# Residue replacements in a nanobody against a Halorubellus branching enzyme

The starting design was a 113-residue nanobody modelled against the 1,4-alpha-glucan branching enzyme of Halorubellus, possibly a single domain of it. All structures and binding effects here were computed, not measured.

Target sequence: MSRTVLPSGGQGDATTNHEAIRRWAAARDATPARAGPNAEGVLRFTFPDTDRFAAITWSEFFATFERERLAFVYEPTDDASRFYKFVDRDAV

Starting design: QVQLQESGGGLVQAGGSLRLSCAASGNTISDYIIGWYRQAPGKEREFVAAINDDGDTKYADSVKGRFTISRDNAKNTVYLQMNSLKPEDTAVYYCASLFDQYWGQGTQVTVSS

In silico complex, binder last:
């Protein structure tokens, strides 16, 4: 996977660890969501001051995450950053 | 795939303002985290500002309070409003998608004293 220099000056980290993703979300008061109202929607997070996506359970979130073989890319050194992306697991 | 094209660069006197645009084609800009980077002669490219699809922003310390990044999804464009420009802001400015490595070709900003 090609990497871009992050705003904090480091490179992004990728993880498939479910607990790490839950901790990332919890630190930001984020909840699991989908862009769009159906199972075909792309995984997202909803933050307290935004309301753009349909809420889903963590069970639904991780079922999709594993089914689509995703990895979660984030800023490892900035625990307030809301910058993230889901990518193909095989690309990391 | 997305193609990014910068515009709005030019020559401006210190204390002046410019607005740069980063227009996206081939895909919807809201699917990307868009950042501005700059490179002065003899220096490494450095981060300036970034914005995500929720409207969250980040700025380098050197531009905080002077630069504002914004997004207009209807125009598929990200803007960098640069106020109180200094000669030290002279550089080629690039827009890019974070994590994806799509880069524009750059636009020159020159700030004269």
């Amino acid at each position: 996977m090609s990497r871009t220099v992050l705003p904090s000056g480091g490179q992004g980290d990728a993880t498939t660890n479910h607990e790490a993703i839950r901790r990332w979300a919890a630190a930001r008061d984020a909840t699991p969501a989908r862009a769009g109202p159906n199972a075909e929607g792309v995984l997202r997070f909803t933050f307290p001051d935004t309301d753009r996506f349909a809420a889903i359970t963590w069970s639904e979130f991780f079922a999709t995450f594993e089914r689509e073989r995703l990895a979660f890319v984030y800023e490892p050194t900035d625990d307030a950053s809301r910058f993230y992306k889901f990518v193909d697991r095989d690309a990391v | 795939q997305v193609q990014l094209q910068e515009s709005g660069g030019g020559l401006v006197q210190a204390g002046g303002s410019l607005r740069l645009s980063c227009a996206a084609s081939g895909n919807t800009i809201s699917d990307y985290i868009i950042g501005w980077y700059r490179q002065a002669p003899g220096k490494e490219r450095e981060f300036v500002a970034a914005i995500n699809d929720d409207g969250d922003t980040k700025y380098a310390d050197s531009v905080k309070g002077r630069f504002t990044i914004s997004r207009d999804n209807a125009k598929n464009t990200v803007y960098l409003q640069m106020n109180s420009l200094k000669p030290e802001d002279t550089a080629v400015y690039y827009c890019a998608s974070l994590f994806d490595q799509y880069w524009g070709q750059g636009t020159q900003v020159t700030v004269s004293s």

Numbering runs sequentially along each chain, without an antibody scheme. Binder I33, A50, N52, K58, L98 and F99 gathered around F83, a loop residue of the target. Charged CDR2 side chains paired with target R44, R52, E75, D78 and R82, while D100 in CDR3 paired with target K85.

## 1. I33F/D100A

In CDR1, I33 rested on target F83; in CDR3, D100 formed a salt bridge with target K85. The double replacement was a predicted regression from the starting design. F33 additionally reached target Y84, but A100 made no lasting contact. The lost charge pair may have outweighed the added packing.

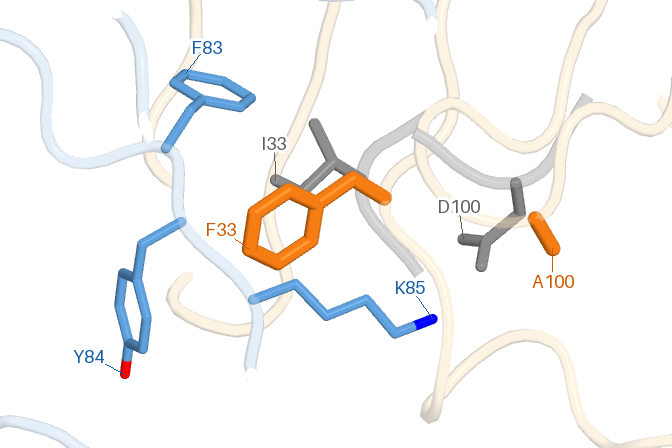
I33F/D100A beside target F83, Y84 and K85, with old side chains gray, new ones orange and target residues blue. In every panel, a dashed line is a polar contact in that particular model; the discussion ignores those that don't recur across predictions.

## 2. L98Y

L98 in CDR3 lay against target P7 and F83. Tyrosine enhanced predicted affinity and was carried forward. In a shifted pose, Y98 contacted target F83 and E75 and hydrogen-bonded to the latter. An aromatic ring probably covered this surface better than leucine.

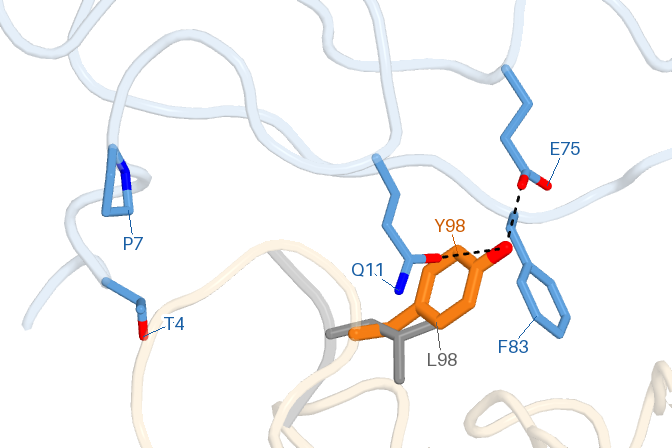
L98Y with target P7, Q11, E75 and F83.

## 3. Y98M/F99Y

Y98 touched target E75 and F83, and its neighbor F99 lay among target L6, V73, E75, F83 and Y84. Modelled engagement waned relative to the best design so far. The binder moved, M98 turned to target L6 and P7, and neither new residue touched E75 or F83. Either replacement could have been responsible.

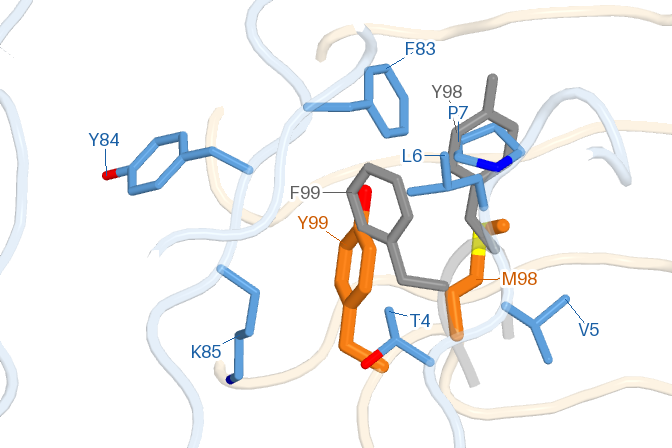
Y98M/F99Y with target L6, P7, F83, Y84 and K85.

## 4. D53E/F99Y

D53 in CDR2 paired with target R52, while F99 occupied the largely nonpolar patch around target V73. Predicted binding fell far behind the best design so far. The pose changed, leaving E53 only grazing target R44 and Y99 hydrogen-bonded to the target F83 backbone. Both the missing salt bridge and the added hydroxyl may have contributed.

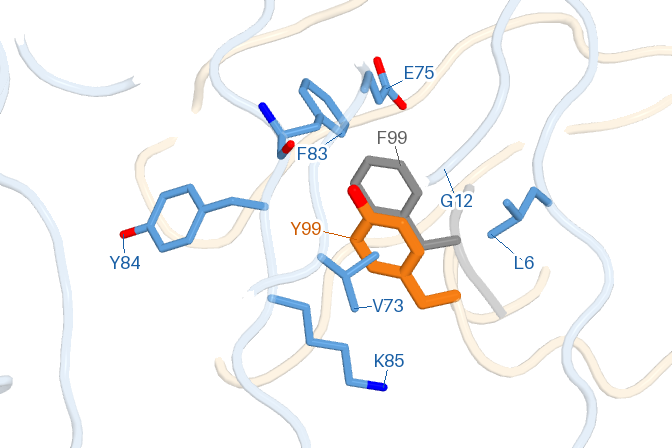
F99Y with target V73, F83, Y84 and K85.

## 5. T57I/D100E

T57 in CDR2 had no stable target contact, and D100 paired with target K85. Computed binding went up, and both replacements were kept alongside L98Y. I57 also lacked stable contacts, whereas E100 retained the salt bridge and lay against target P7 and K85. The backbones of binder D31 and Y98 gained hydrogen bonds to target K85 and Q11, respectively. Glutamate's longer reach plausibly helped, although neither replacement was tested alone.

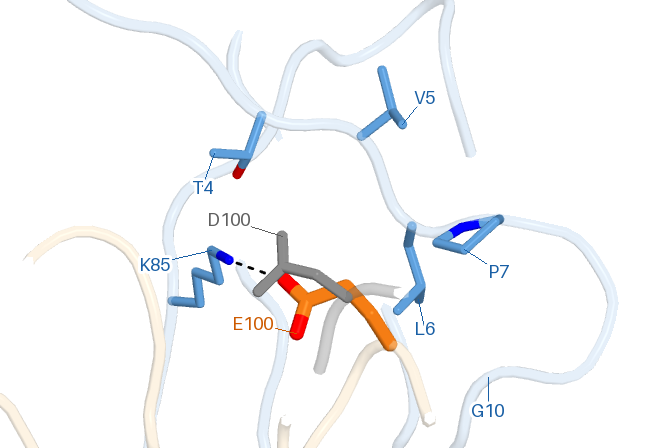
D100E with target P7, G10 and K85.

## 6. F99V

F99 now nestled among target Q11, G12, V73 to E75 and F83 to K85, sharing a backbone hydrogen bond with Q11. Introducing valine greatly decreased predicted affinity. The binder shifted, and V99 touched only target K85. Valine was probably too small to span the patch.

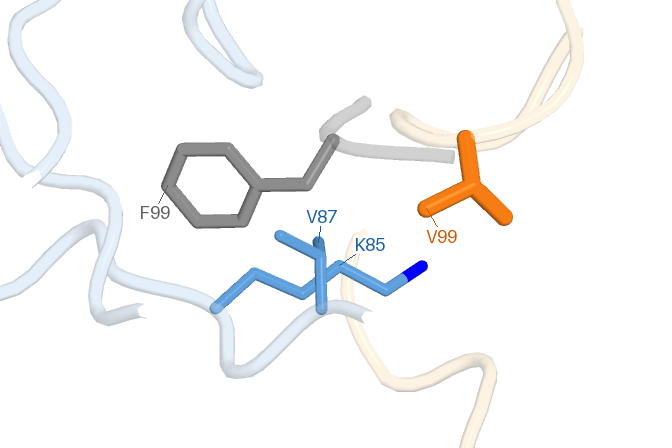
F99V near target K85 and V87, with the old binder laid onto the new pose.

## 7. K58V

K58 in CDR2 formed salt bridges with target E75 and D78 and leaned on F83. The replacement was a computed regression from the best design so far. In an altered pose, V58 kept only the F83 contact, suggesting that this acidic spot favors a long, positive side chain.

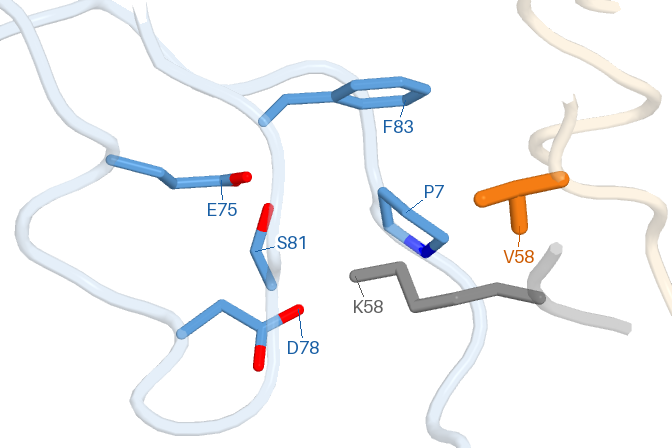
K58V with target E75, D78 and F83.

## 8. Y98N

Y98 covered target E75 and F83, hydrogen-bonding to E75 and, through its backbone, to Q11. Asparagine sharply reduced predicted affinity. The variant could not be placed reliably, so its contacts are unknown. A small amide presumably could not replace the ring's broad surface.

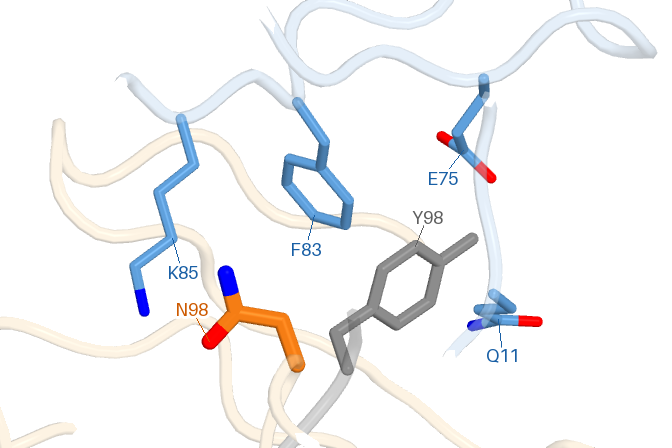
Y98N laid onto the earlier design's pose, with target Q11, E75, F83 and K85.

## 9. Y98I/E100D

Y98 engaged target Q11, E75 and F83, while E100 reached target P7 and K85. Modelled engagement weakened greatly. The pose moved: I98 touched target P7 and F83 but not E75, and D100 kept its salt bridge but lost P7. Losing the ring and shortening the acid could both have loosened CDR3.

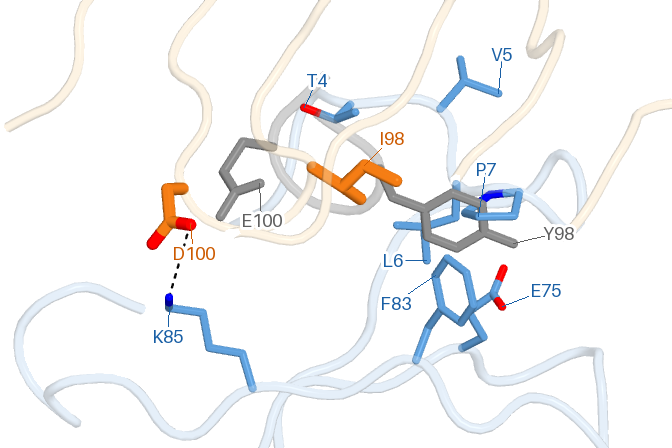
Y98I/E100D with target P7, E75, F83 and K85.

## 10. D54G/Y98M

D54 in CDR2 paired with target R44 and touched F53; Y98 sat on target E75 and F83. In predicted binding, the variant fell well short of the best design so far. No dependable pose emerged. Removing both a charge pair and a ring may have weakened two separate footholds.

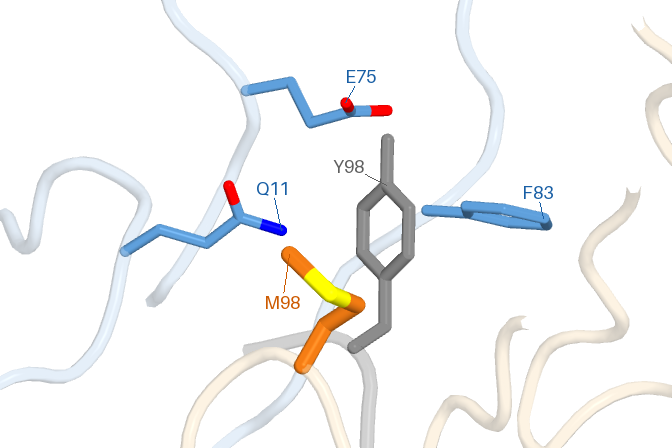
Y98M laid onto the earlier design's pose, with target Q11, E75 and F83.

## 11. D56N/Y98L

D56 in CDR2 formed a salt bridge with target R82, and Y98 contacted target Q11, E75 and F83. Computed binding was sharply down. N56 touched target R82 and F83 without the charge pair, while L98 returned to target P7 and F83. Step 2 suggests that leucine explained at least part of the loss.

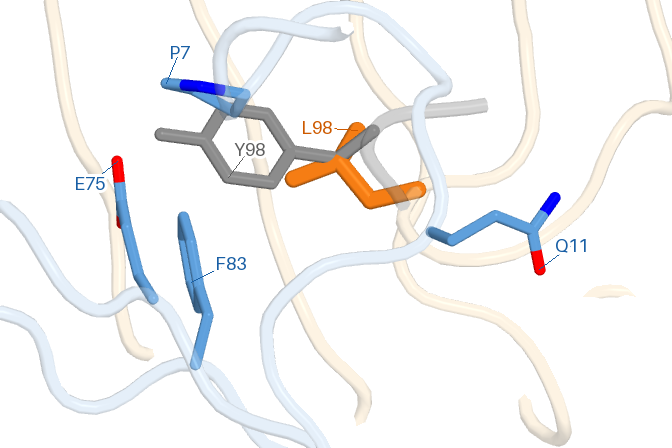
Y98L with target P7, Q11, E75 and F83.

## 12. A50V

A50 in CDR2 sat against target F83. Introducing valine decreased predicted affinity. V50 still touched F83; elsewhere, binder D53 regained target R52 and binder Q101 lost target Q11. These contacts do not clearly explain the decline.

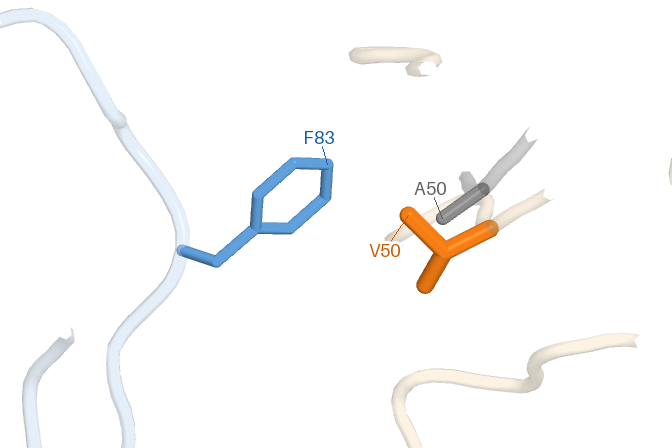
A50V beside target F83.

## 13. D54N/F99Y

D54 paired with target R44, and F99 filled the patch around target V73 and F83. The variant was a large predicted regression. After a change of pose, N54 merely brushed the target, and Y99 hydrogen-bonded to target E75 but lost much of the former packing. The missing charge and the extra hydroxyl were both plausible causes.

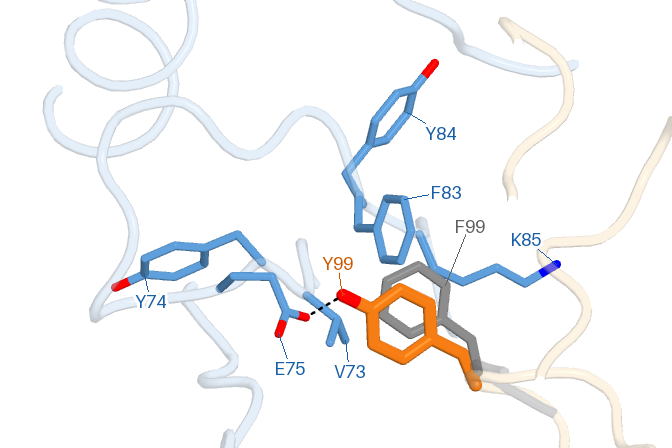
F99Y with target V73, E75, F83 and K85, the old binder laid onto the new pose.

## 14. D56I/Y98F

D56 paired with target R82, while Y98 lay on target F83 and hydrogen-bonded to E75. Together the replacements enhanced predicted affinity, and both were carried forward. I56 gave up the salt bridge but rested on target T50, R82 and F83. F98 preserved the ring contacts and the backbone bond to target Q11. The hydroxyl thus appeared dispensable, and broader nonpolar contact may have helped, though the two effects were not separated.

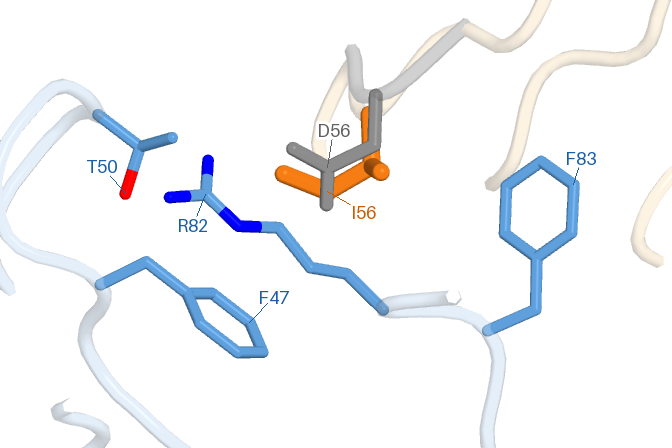
D56I with target F47, T50, R82 and F83.

## 15. I33V/D54N

I33 touched target F83, and D54 lay against target F53 while pairing with R44. Modelled engagement dropped steeply from the best design so far. V33 still met F83, and N54 held R44 by a hydrogen bond instead of a salt bridge. The lost charge is a likely contributor, but the smaller valine may also have mattered.

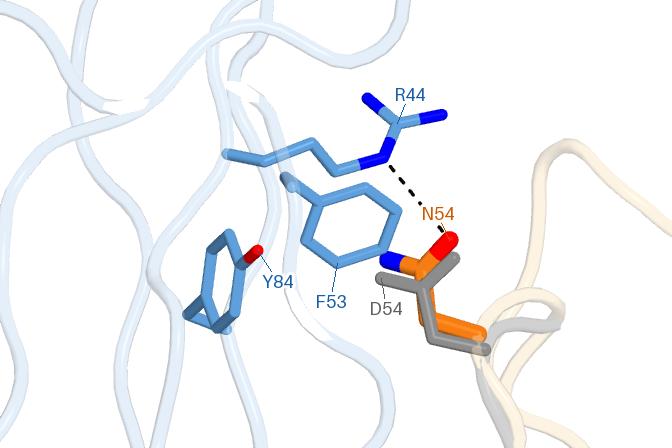
D54N with target R44, F53 and Y84.

## 16. F99Y

F99 contacted target G12, V73, Y74 and F83 to K85, with a backbone bond to Q11. Tyrosine alone was a major setback for predicted binding, and no trustworthy pose was found. Consistent with steps 3, 4 and 13, the patch seemed unable to accommodate an added hydroxyl without disruption.

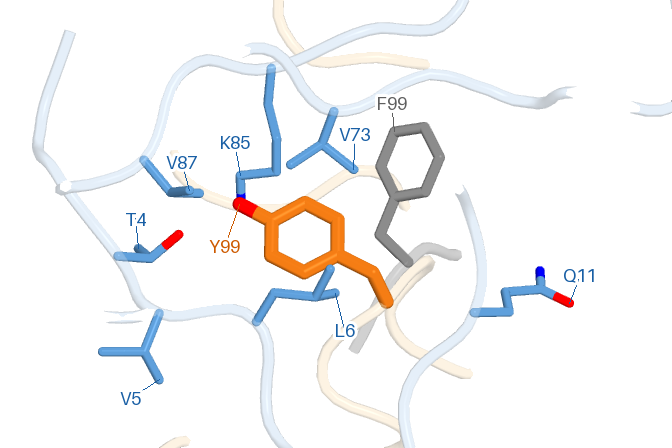
F99Y laid onto the earlier design's pose, with target L6, Q11, V73 and K85.

## The final design and the target's preferences

The best design overall came from step 14 and carried D56I/T57I/L98F/D100E. It was predicted to bind far better than the start, with a confidently modelled interface.

Final design: QVQLQESGGGLVQAGGSLRLSCAASGNTISDYIIGWYRQAPGKEREFVAAINDDGIIKYADSVKGRFTISRDNAKNTVYLQMNSLKPEDTAVYYCASFFEQYWGQGTQVTVSS

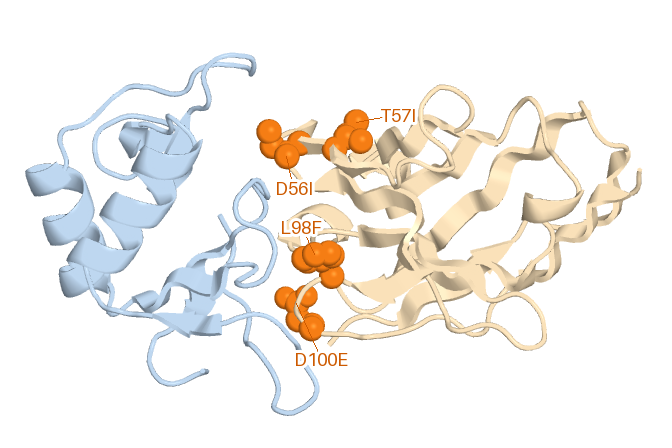
The final complex, with the target pale blue, the binder pale orange and side chains that differ from the start as orange spheres.

The predictions favored a nonpolar cluster around target F83, led by two CDR3 rings: phenylalanine or tyrosine at binder position 98 and phenylalanine at 99. Binder I33, A50 and I56 completed that cluster, although I56 was tested only together with F98. Around it, they favored complementary charges: binder K58 for target E75 and D78 and, on evidence from paired replacements, binder D54 for target R44 and binder E100 for target K85.

They disfavored tyrosine or valine at binder position 99, nonaromatic residues at 98, and valine at 50 or 58. Every variant that removed the negative charge at 54 or 100 was also predicted to bind more weakly, though each carried a second replacement.